# Mutating a minibinder against an Asgard B box-type protein

The surface this minibinder covers is a patchwork of loops, short strands and a little helix, with cysteines and hydrophobic side chains set among charged ones. It belongs to a B box-type domain-containing protein from the Asgard group, and the sequence may be just one domain.

Target: MYHVAASSCEICGEDEMHLVSCKMCGAYVCPQCVTHDTQLCLNCVEARCQICGEYLASRACNICGRLVCEDHGMKVDESTICDYCRKREA

Starting binder: PPSFDVEERFKIMRNLINDLKALYDKIKDKKILQMIDIAFESFERLSDKYKKGEMDEEDKKEMRKLFVQLIPILKIINQ

Structure prediction before any mutation:
């Protein structure tokens, strides 16, 4: 299904004829809101795992607040502890 | 690889929302708490639409915007 009114950049809201798809999250963004080299939207640059950088973060460390993916955060009861904080306690 | 899988996005959002709930009681800034409350309500509304198969393209955009709203909150808490 195509969308007739969906030509707006999802980050800045400007109407744009040439939106680029973010390789990490799929958002349609203008060229000003995407990296040249990795084709990541500015939100994904901020929201990617702060340990590996390869995936969107899916957890936030309850000790230091790092955004981490499922591979770099351990769930302890109701808390998430990132690999850096976990290794520092060892 | 298509990175706009609605199901995968909800898994990510659910995890972030749950971690934010675990941090909620540590937050003392009422303005930040109000932003978090709005995000919780938006997530519940979108989650309900997803369960009923009623998400349209505007709802998918709202889901992406909700993710954007969470990032600065989590960074503020990180400080």
């Amino acid at each position: 299904m195509y969308h007739v009114a969906a030509s707006s950049c999802e980050i800045c809201g400007e109407d744009e004829m040439h939106l680029v798809s973010c390789k990490m999250c799929g958002a349609y963004v203008c060229p000003q809101c995407v990296t040249h080299d990795t084709q990541l939207c500015l939100n994904c640059v901020e929201a990617r795992c702060q340990i590996c950088g390869e995936y969107l973060a899916s957890r936030a460390c309850n000790i230091c607040g790092r955004l981490v993916c499922e591979d770099h955060g351990m769930k302890v009861d109701e808390s998430t502890i990132c690999d850096y904080c976990r290794k520092r306690e060892a | 690889p298509p990175s706009f899988d609605v199901e995968e996005r909800f898994k990510i959002m659910r995890n972030l929302i749950n971690d934010l709930k675990a941090l909620y009681d540590k937050i003392k800034d009422k303005k930040i708490l109000q932003m978090i409350d709005i995000a919780f309500e938006s997530f519940e509304r979108l989650s309900d639409k997803y369960k009923k198969g009623e998400m349209d393209e505007e709802d998918k955009k709202e889901m992406r915007k909700l993710f954007v709203q969470l990032i600065p909150i989590l960074k503020i808490i990180n400080q």

All structures and outcomes here come from computation, with nothing measured at the bench. Mutations are always in the binder, and each mutant is built from and compared with the best design so far.

## V to I at position 68, N to H at position 78

Both sites are in helix 3, with no contacts to assign because the starting binder cannot be placed reliably. Would this mutant improve our hit?

Result: No, it is predicted to be a lateral change.

The placement remains uncertain, and we stay with the start.

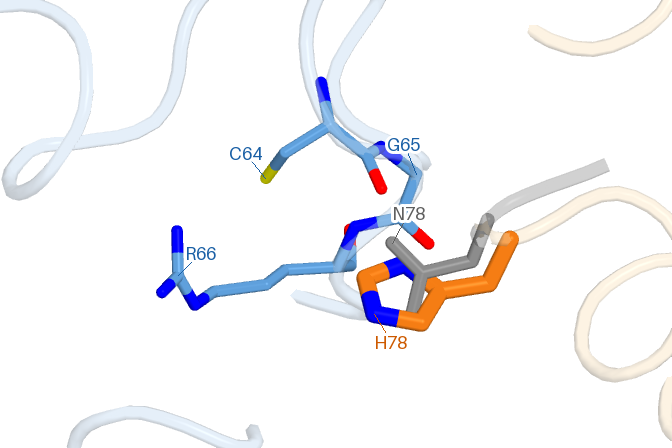
N to H at position 78 near target C64, G65 and R66, with the old side chain gray, the new one orange and target residues blue. Each close-up shows one of several predicted models, with close polar atoms joined by dashes; a bond that most other predictions lack is treated as absent in the text.

## K to R at position 26, V to F at position 68

Binder K26, in helix 1, and V68 have no known partners. Do these mutations cost predicted affinity?

Result: No, we gain it, and both carry forward.

Binder F68 settles against target C25, N43, C44 and A47, while R26 finds no consistent partner. The ring plausibly anchors the binder, though the pair is not separated.

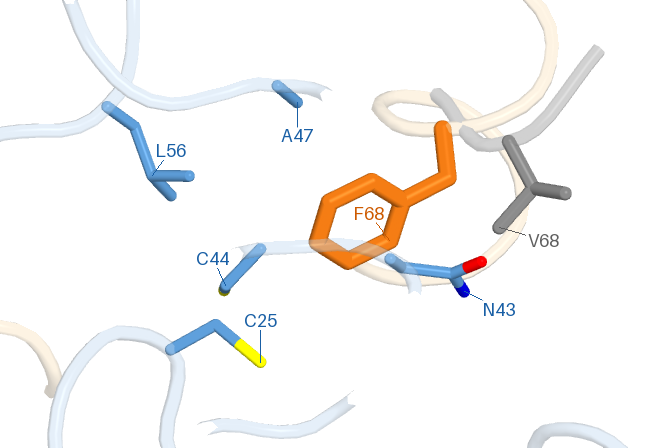
V to F at position 68, with target C25, N43, C44 and A47.

## R to E at position 9

In helix 1, binder R9 rests against target C25 and hydrogen-bonds to its backbone. Keep the mutation, cut it, or indifferent?

Result: Indifferent; modelled binding is flat, so R9 stays.

Binder E9 only grazes target C25, suggesting that the arginine's hydrogen bond is dispensable.

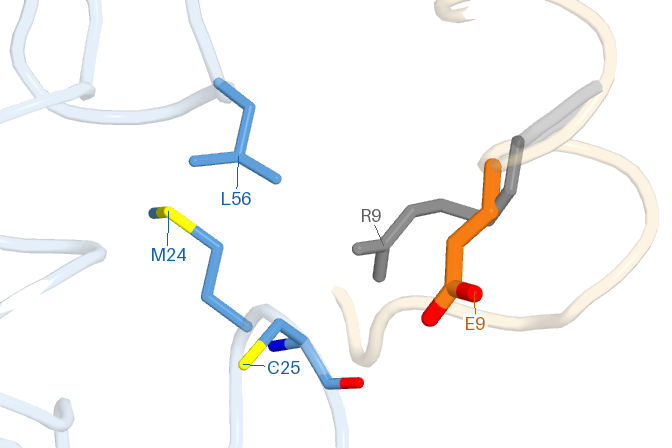
R to E at position 9, with target M24, C25 and L56.

## R to K at position 9, F to I at position 68

Binder R9 and F68 both touch target C25, and the ring also covers N43, C44 and A47. Is this pair likely to hurt the interaction?

Result: Yes, the predicted damage is large, and we discard it.

The binder no longer docks convincingly. Isoleucine may be too small to replace the ring, although the lysine could contribute.

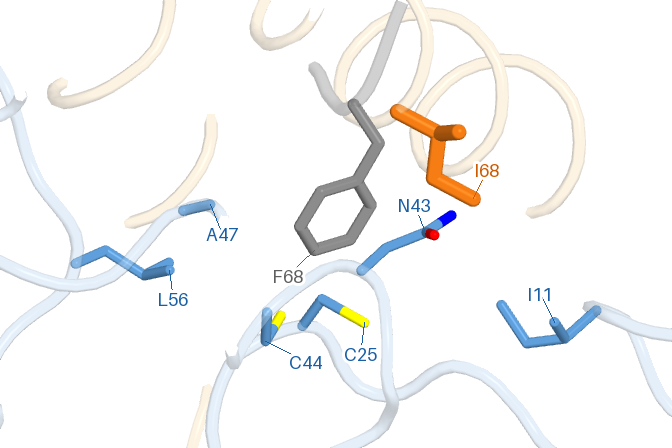
F to I at position 68, with target C25, N43, C44 and A47.

## F to I at position 10, F to H at position 67

Binder F10, in helix 1, has no regular partner, while F67, in helix 3, leans on target L56. Does this mutant look stickier?

Result: No, it is predicted to be about equally sticky, and we leave it behind.

Binder I10 also stays clear, and H67 still meets target L56, which apparently accepts a more polar ring.

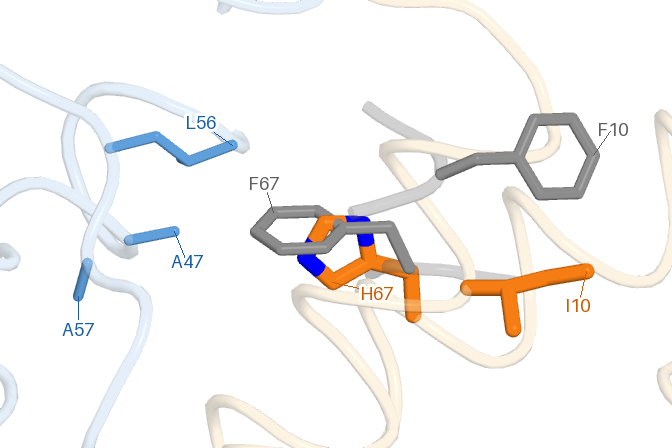
F to H at position 67 and F to I at position 10, with target A47, L56 and A57.

## K to T at position 61, R to L at position 64

In helix 3, binder K61 touches target E10. Binder R64 forms a salt bridge with E10 and lies across target C25, G26 and A27. Would swapping these improve our hit?

Result: No, it is a predicted setback, and we drop it.

The binder shifts, with T61 disengaged and L64 just brushing target C25. Removing both positive charges near target E10 is a likely cause.

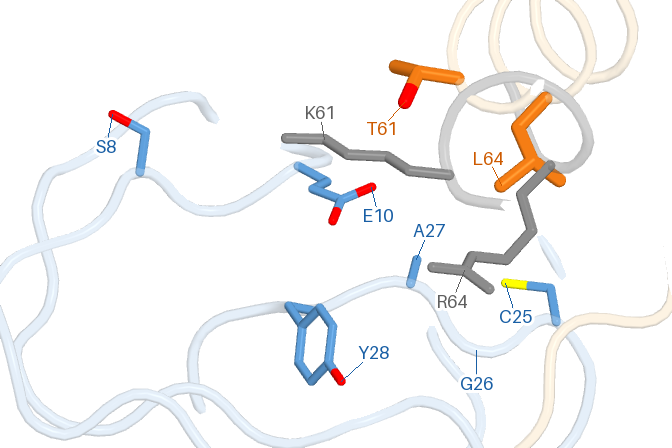
R to L at position 64 and K to T at position 61, with target E10, C25, G26 and A27.

## R to K at position 64, F to Q at position 68

Binder R64 pairs with target E10, and F68 covers the patch around target C44. Do we lose predicted affinity?

Result: Yes, it falls, so neither mutation stays.

No dependable placement emerges. Lysine preserves the charge but not arginine's flat tip, and glutamine gives up the ring; either could matter.

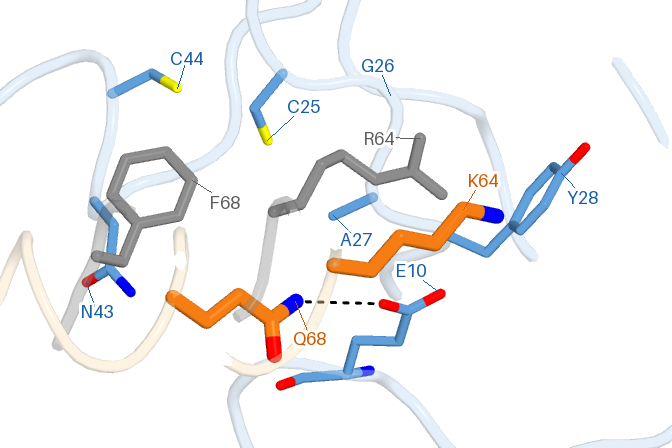
F to Q at position 68 and R to K at position 64, with target E10, C25, N43 and C44.

## S to H at position 3, F to Y at position 4

In the binder's opening loop, S3 hydrogen-bonds to the backbone of target K23 and M24, and F4 touches target G26. Keep, cut, or indifferent?

Result: Keep; predicted binding improves greatly.

The binder repositions, and its P1 reaches target K23, M24 and L40. Binder H3 retains the K23 bond. Binder Y4 nestles against target M24 and L56, hydrogen-bonding to both backbones. Its added hydroxyl may help secure the loop, though the credit is shared.

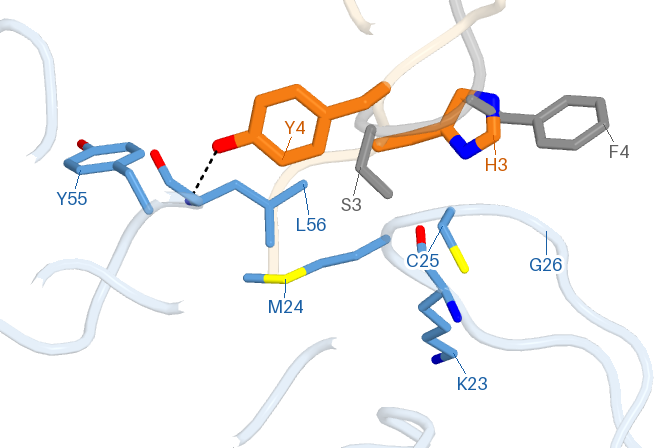
F to Y at position 4 and S to H at position 3, with target K23, M24 and L56.

## I to A at position 12

Binder I12, in helix 1, sits against target L56 and S58. Will trimming it hurt the interaction?

Result: Yes, badly in the prediction, so I12 stays.

Binder A12 hardly reaches target S58, the binder shifts, and its P1 lets go. In this design, isoleucine's bulk seems to steady the arrangement.

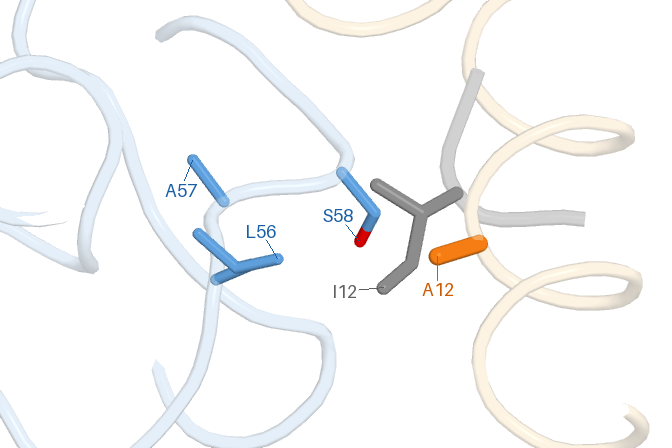
I to A at position 12, with target L56, A57 and S58.

## P to I at position 2, L to F at position 23, I to F at position 71

Binder P2 touches target M24 and Y55, L23 meets target N62, and I71 meets target A47 and L67. Do larger side chains make the binder stickier?

Result: No, it is modelled as less sticky, and we discard all three.

Binder I2 trades target M24 for E54, F23 leaves target N62, and F71 trades target L67 for A57. The extra bulk may fit poorly, but no single culprit is identifiable.

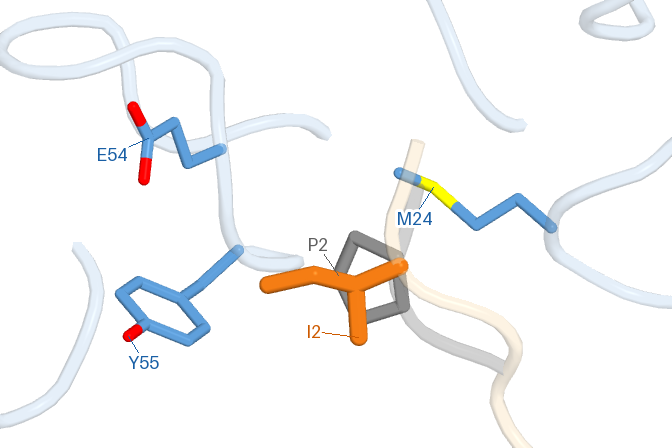
P to I at position 2, with target M24, E54 and Y55.

## Y to T at position 4, R to K at position 9

Binder Y4 links target M24 and L56, while R9 touches target C25. Would this mutant improve our hit?

Result: No, it is a large predicted setback, and we drop it.

Binder K9 still meets target C25, but T4 and P1 disengage. Threonine probably lacks the reach to hold the loop down.

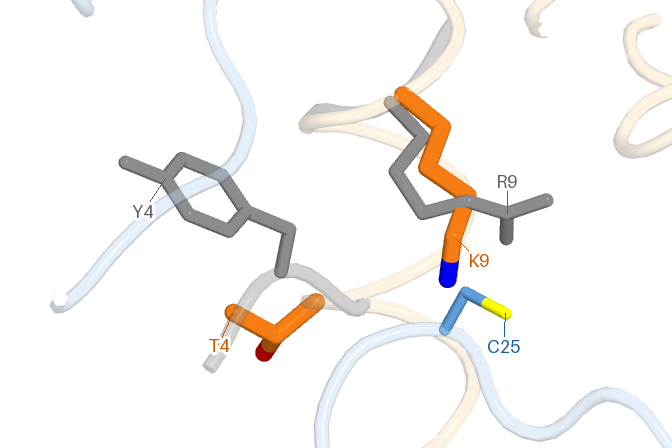
Y to T at position 4 and R to K at position 9 near target C25, with the old binder overlaid on the new pose.

## R to Q at position 64, K to I at position 75, N to L at position 78

Binder R64 and K75 form salt bridges with target E10 and E46 respectively, and N78 touches target C64 and G65. Do we lose predicted affinity?

Result: Yes, it falls sharply, so none stays.

Binder Q64 hydrogen-bonds to the backbone of target C25, I75 skims target E46, and L78 retains target G65. Both salt bridges vanish, a plausible reason for the loss.

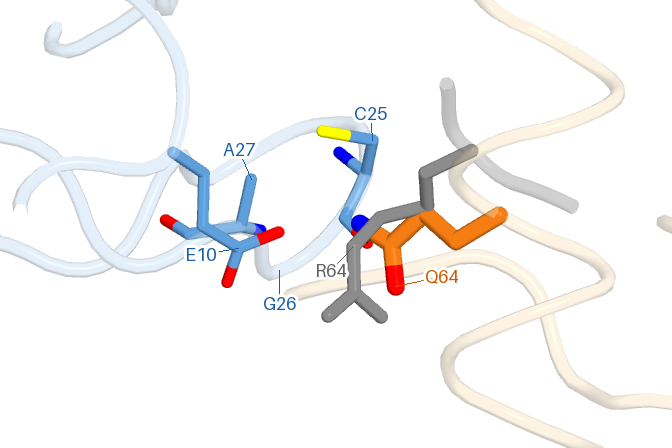
R to Q at position 64, with target E10, C25, G26 and A27.

## N to T at position 15, R to K at position 64

Binder N15, in helix 1, grazes target S58, R59 and E70. Binder R64 spans target E10 and C25 through A27. Keep, cut, or indifferent?

Result: Cut; predicted binding worsens.

Binder K64 holds the salt bridge but loses target G26 and A27, while T15 presses against target S58 and R59. Lost coverage or crowding by the branched threonine could explain it.

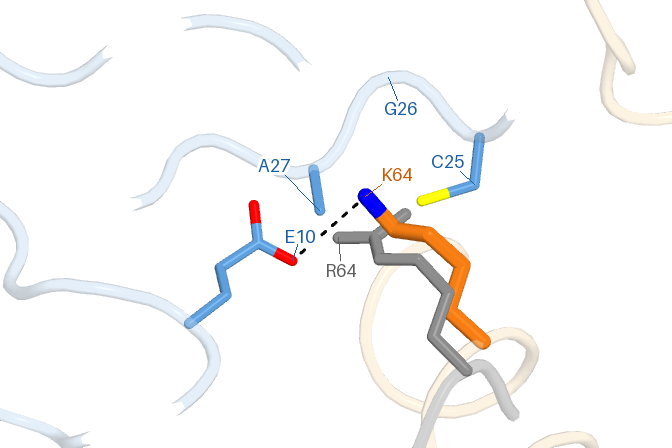
R to K at position 64, with target E10, C25, G26 and A27.

## N to G at position 15

Binder N15 makes only glancing contact around target S58 and R59. Is removing its side chain likely to hurt?

Result: No, it is predicted to help, and it carries forward.

Binder G15 makes little contact itself, but neighbouring L16 gains a backbone-to-backbone hydrogen bond with target S58. Glycine probably lets the helix approach more closely.

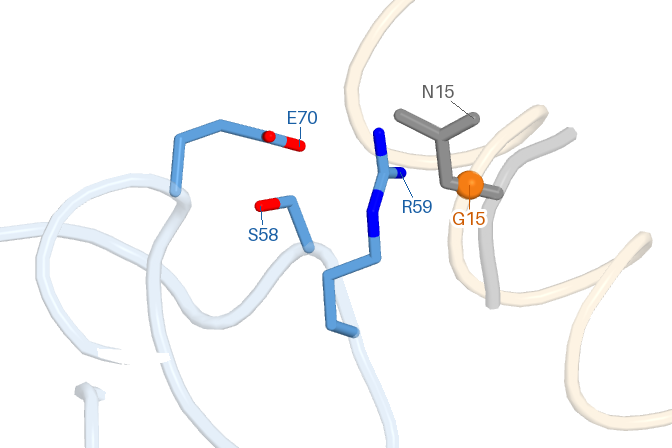
N to G at position 15, with target S58, R59 and E70.

## Y to L at position 4, F to Y at position 68

Binder Y4 holds target M24 and L56, and F68 covers target C25, C41, N43 and C44. Does this mutant look stickier?

Result: No, it is predicted to be far less sticky, and we discard it.

Binder Y68 keeps most of its patch, whereas L4 loses the hydrogen bonds and P1 detaches. That points toward position 4, without clearing the tyrosine at 68.

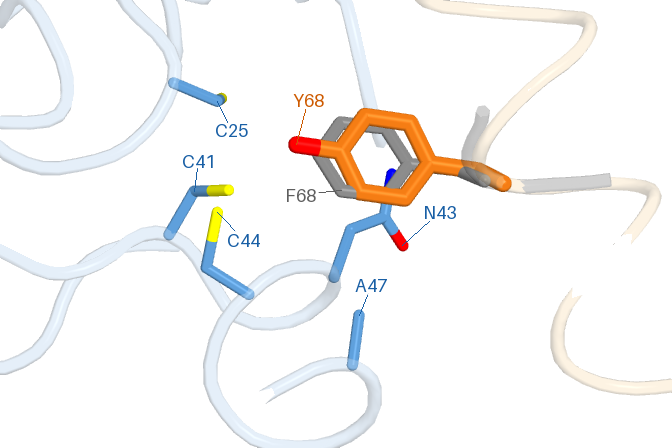
F to Y at position 68, with target C25, C41, N43 and C44.

## R to L at position 9, N to A at position 78

Binder R9 and N78 hydrogen-bond to the backbone of target C25 and G65 respectively. Would replacing them improve our hit?

Result: Yes, it is a predicted improvement, and both carry forward.

Binder L9 brushes target C25 and L56, A78 rests on target G65, and F68 regains target A47. With both hydrogen bonds gone, the contacts do not clearly explain the gain.

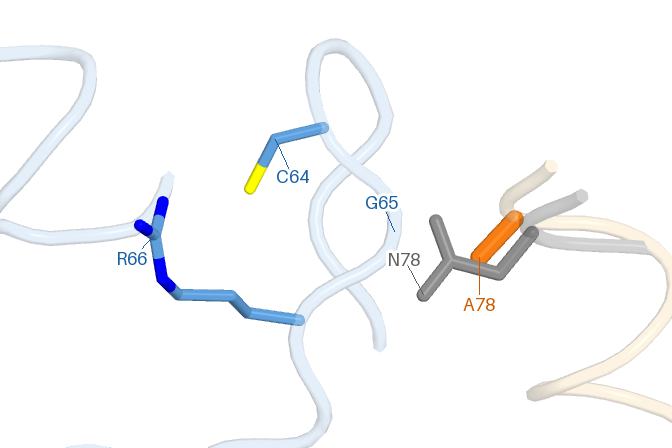
N to A at position 78, with target C64, G65 and R66.

## I to A at position 12, N to E at position 18, Q to G at position 69

Binder I12 touches target L56 and S58, while N18 and Q69 have no lasting partners. Do we lose predicted affinity?

Result: No, we gain it, and keep all three.

Binder A12 touches target S58, G69 stays clear, and E18 and D19 both form salt bridges with target R59. Alanine alone fared badly earlier, so the new charge pairing or the intervening mutations, such as glycine at 15, may compensate.

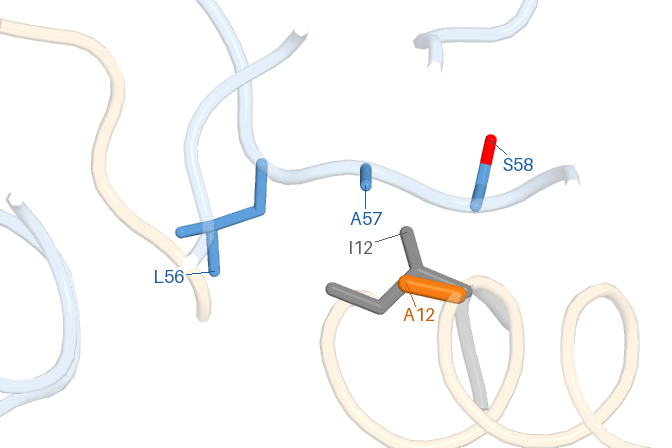
I to A at position 12, with target L56, A57 and S58.

## Y to F at position 4, R to Q at position 26

Binder Y4 hydrogen-bonds to target M24 and L56, and R26 now does so to target N62. Keep, cut, or indifferent?

Result: Cut; predicted binding is much worse.

Binder F4 moves to target M24, C25 and G26 without its hydrogen bonds, Q26 disengages, and P1 and P2 lose contacts. The missing hydroxyl is a suspect, but so is the missing arginine.

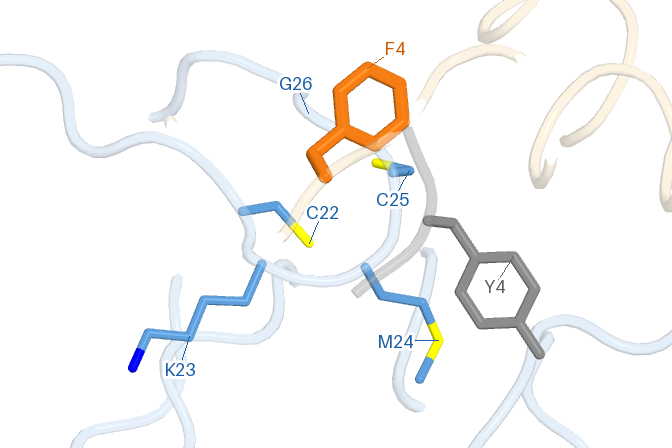
Y to F at position 4 near target M24, C25 and G26, with the old binder overlaid on the new pose.

## What this target wants

The best design overall is the mutant that introduces A12, E18 and G69. It is predicted to bind far better than the start, with a confidently modelled interface.

Final binder: PPHYDVEELFKAMRGLIEDLKALYDRIKDKKILQMIDIAFESFERLSDKYKKGEMDEEDKKEMRKLFFGLIPILKIIAQ

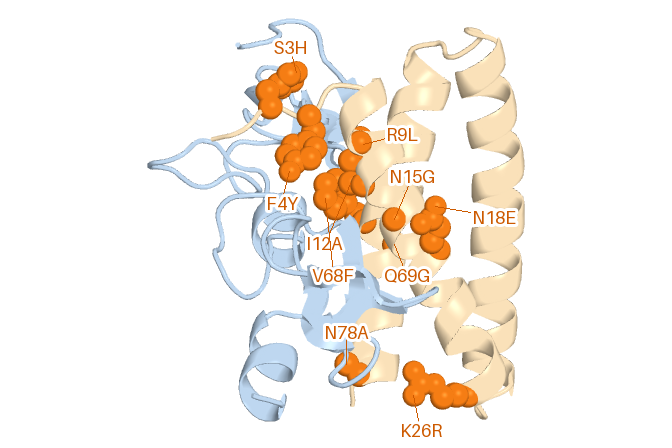
The whole final complex, with the target pale blue, the binder pale orange and side chains that differ from the start as orange spheres.

The predictions favor two aromatic anchors on the binder: tyrosine at 4, against target M24 and L56, and phenylalanine at 68, over target C25, N43, C44 and A47. They also favor complementary charges, with binder R64 facing target E10, K75 facing target E46, and E18 and D19 facing target R59.

Near target S58, glycine at binder position 15 is preferred, apparently making room for a backbone hydrogen bond. Binder P2, L23, R26 and I71 round out the interface, while position 9 does not seem to need a positive charge.

The predictions argue against replacing binder Y4, R64 or F68, even conservatively, though those replacements always come with other mutations. They also discourage enlarging positions 2, 23 and 71 together, or trimming position 12 without supporting changes.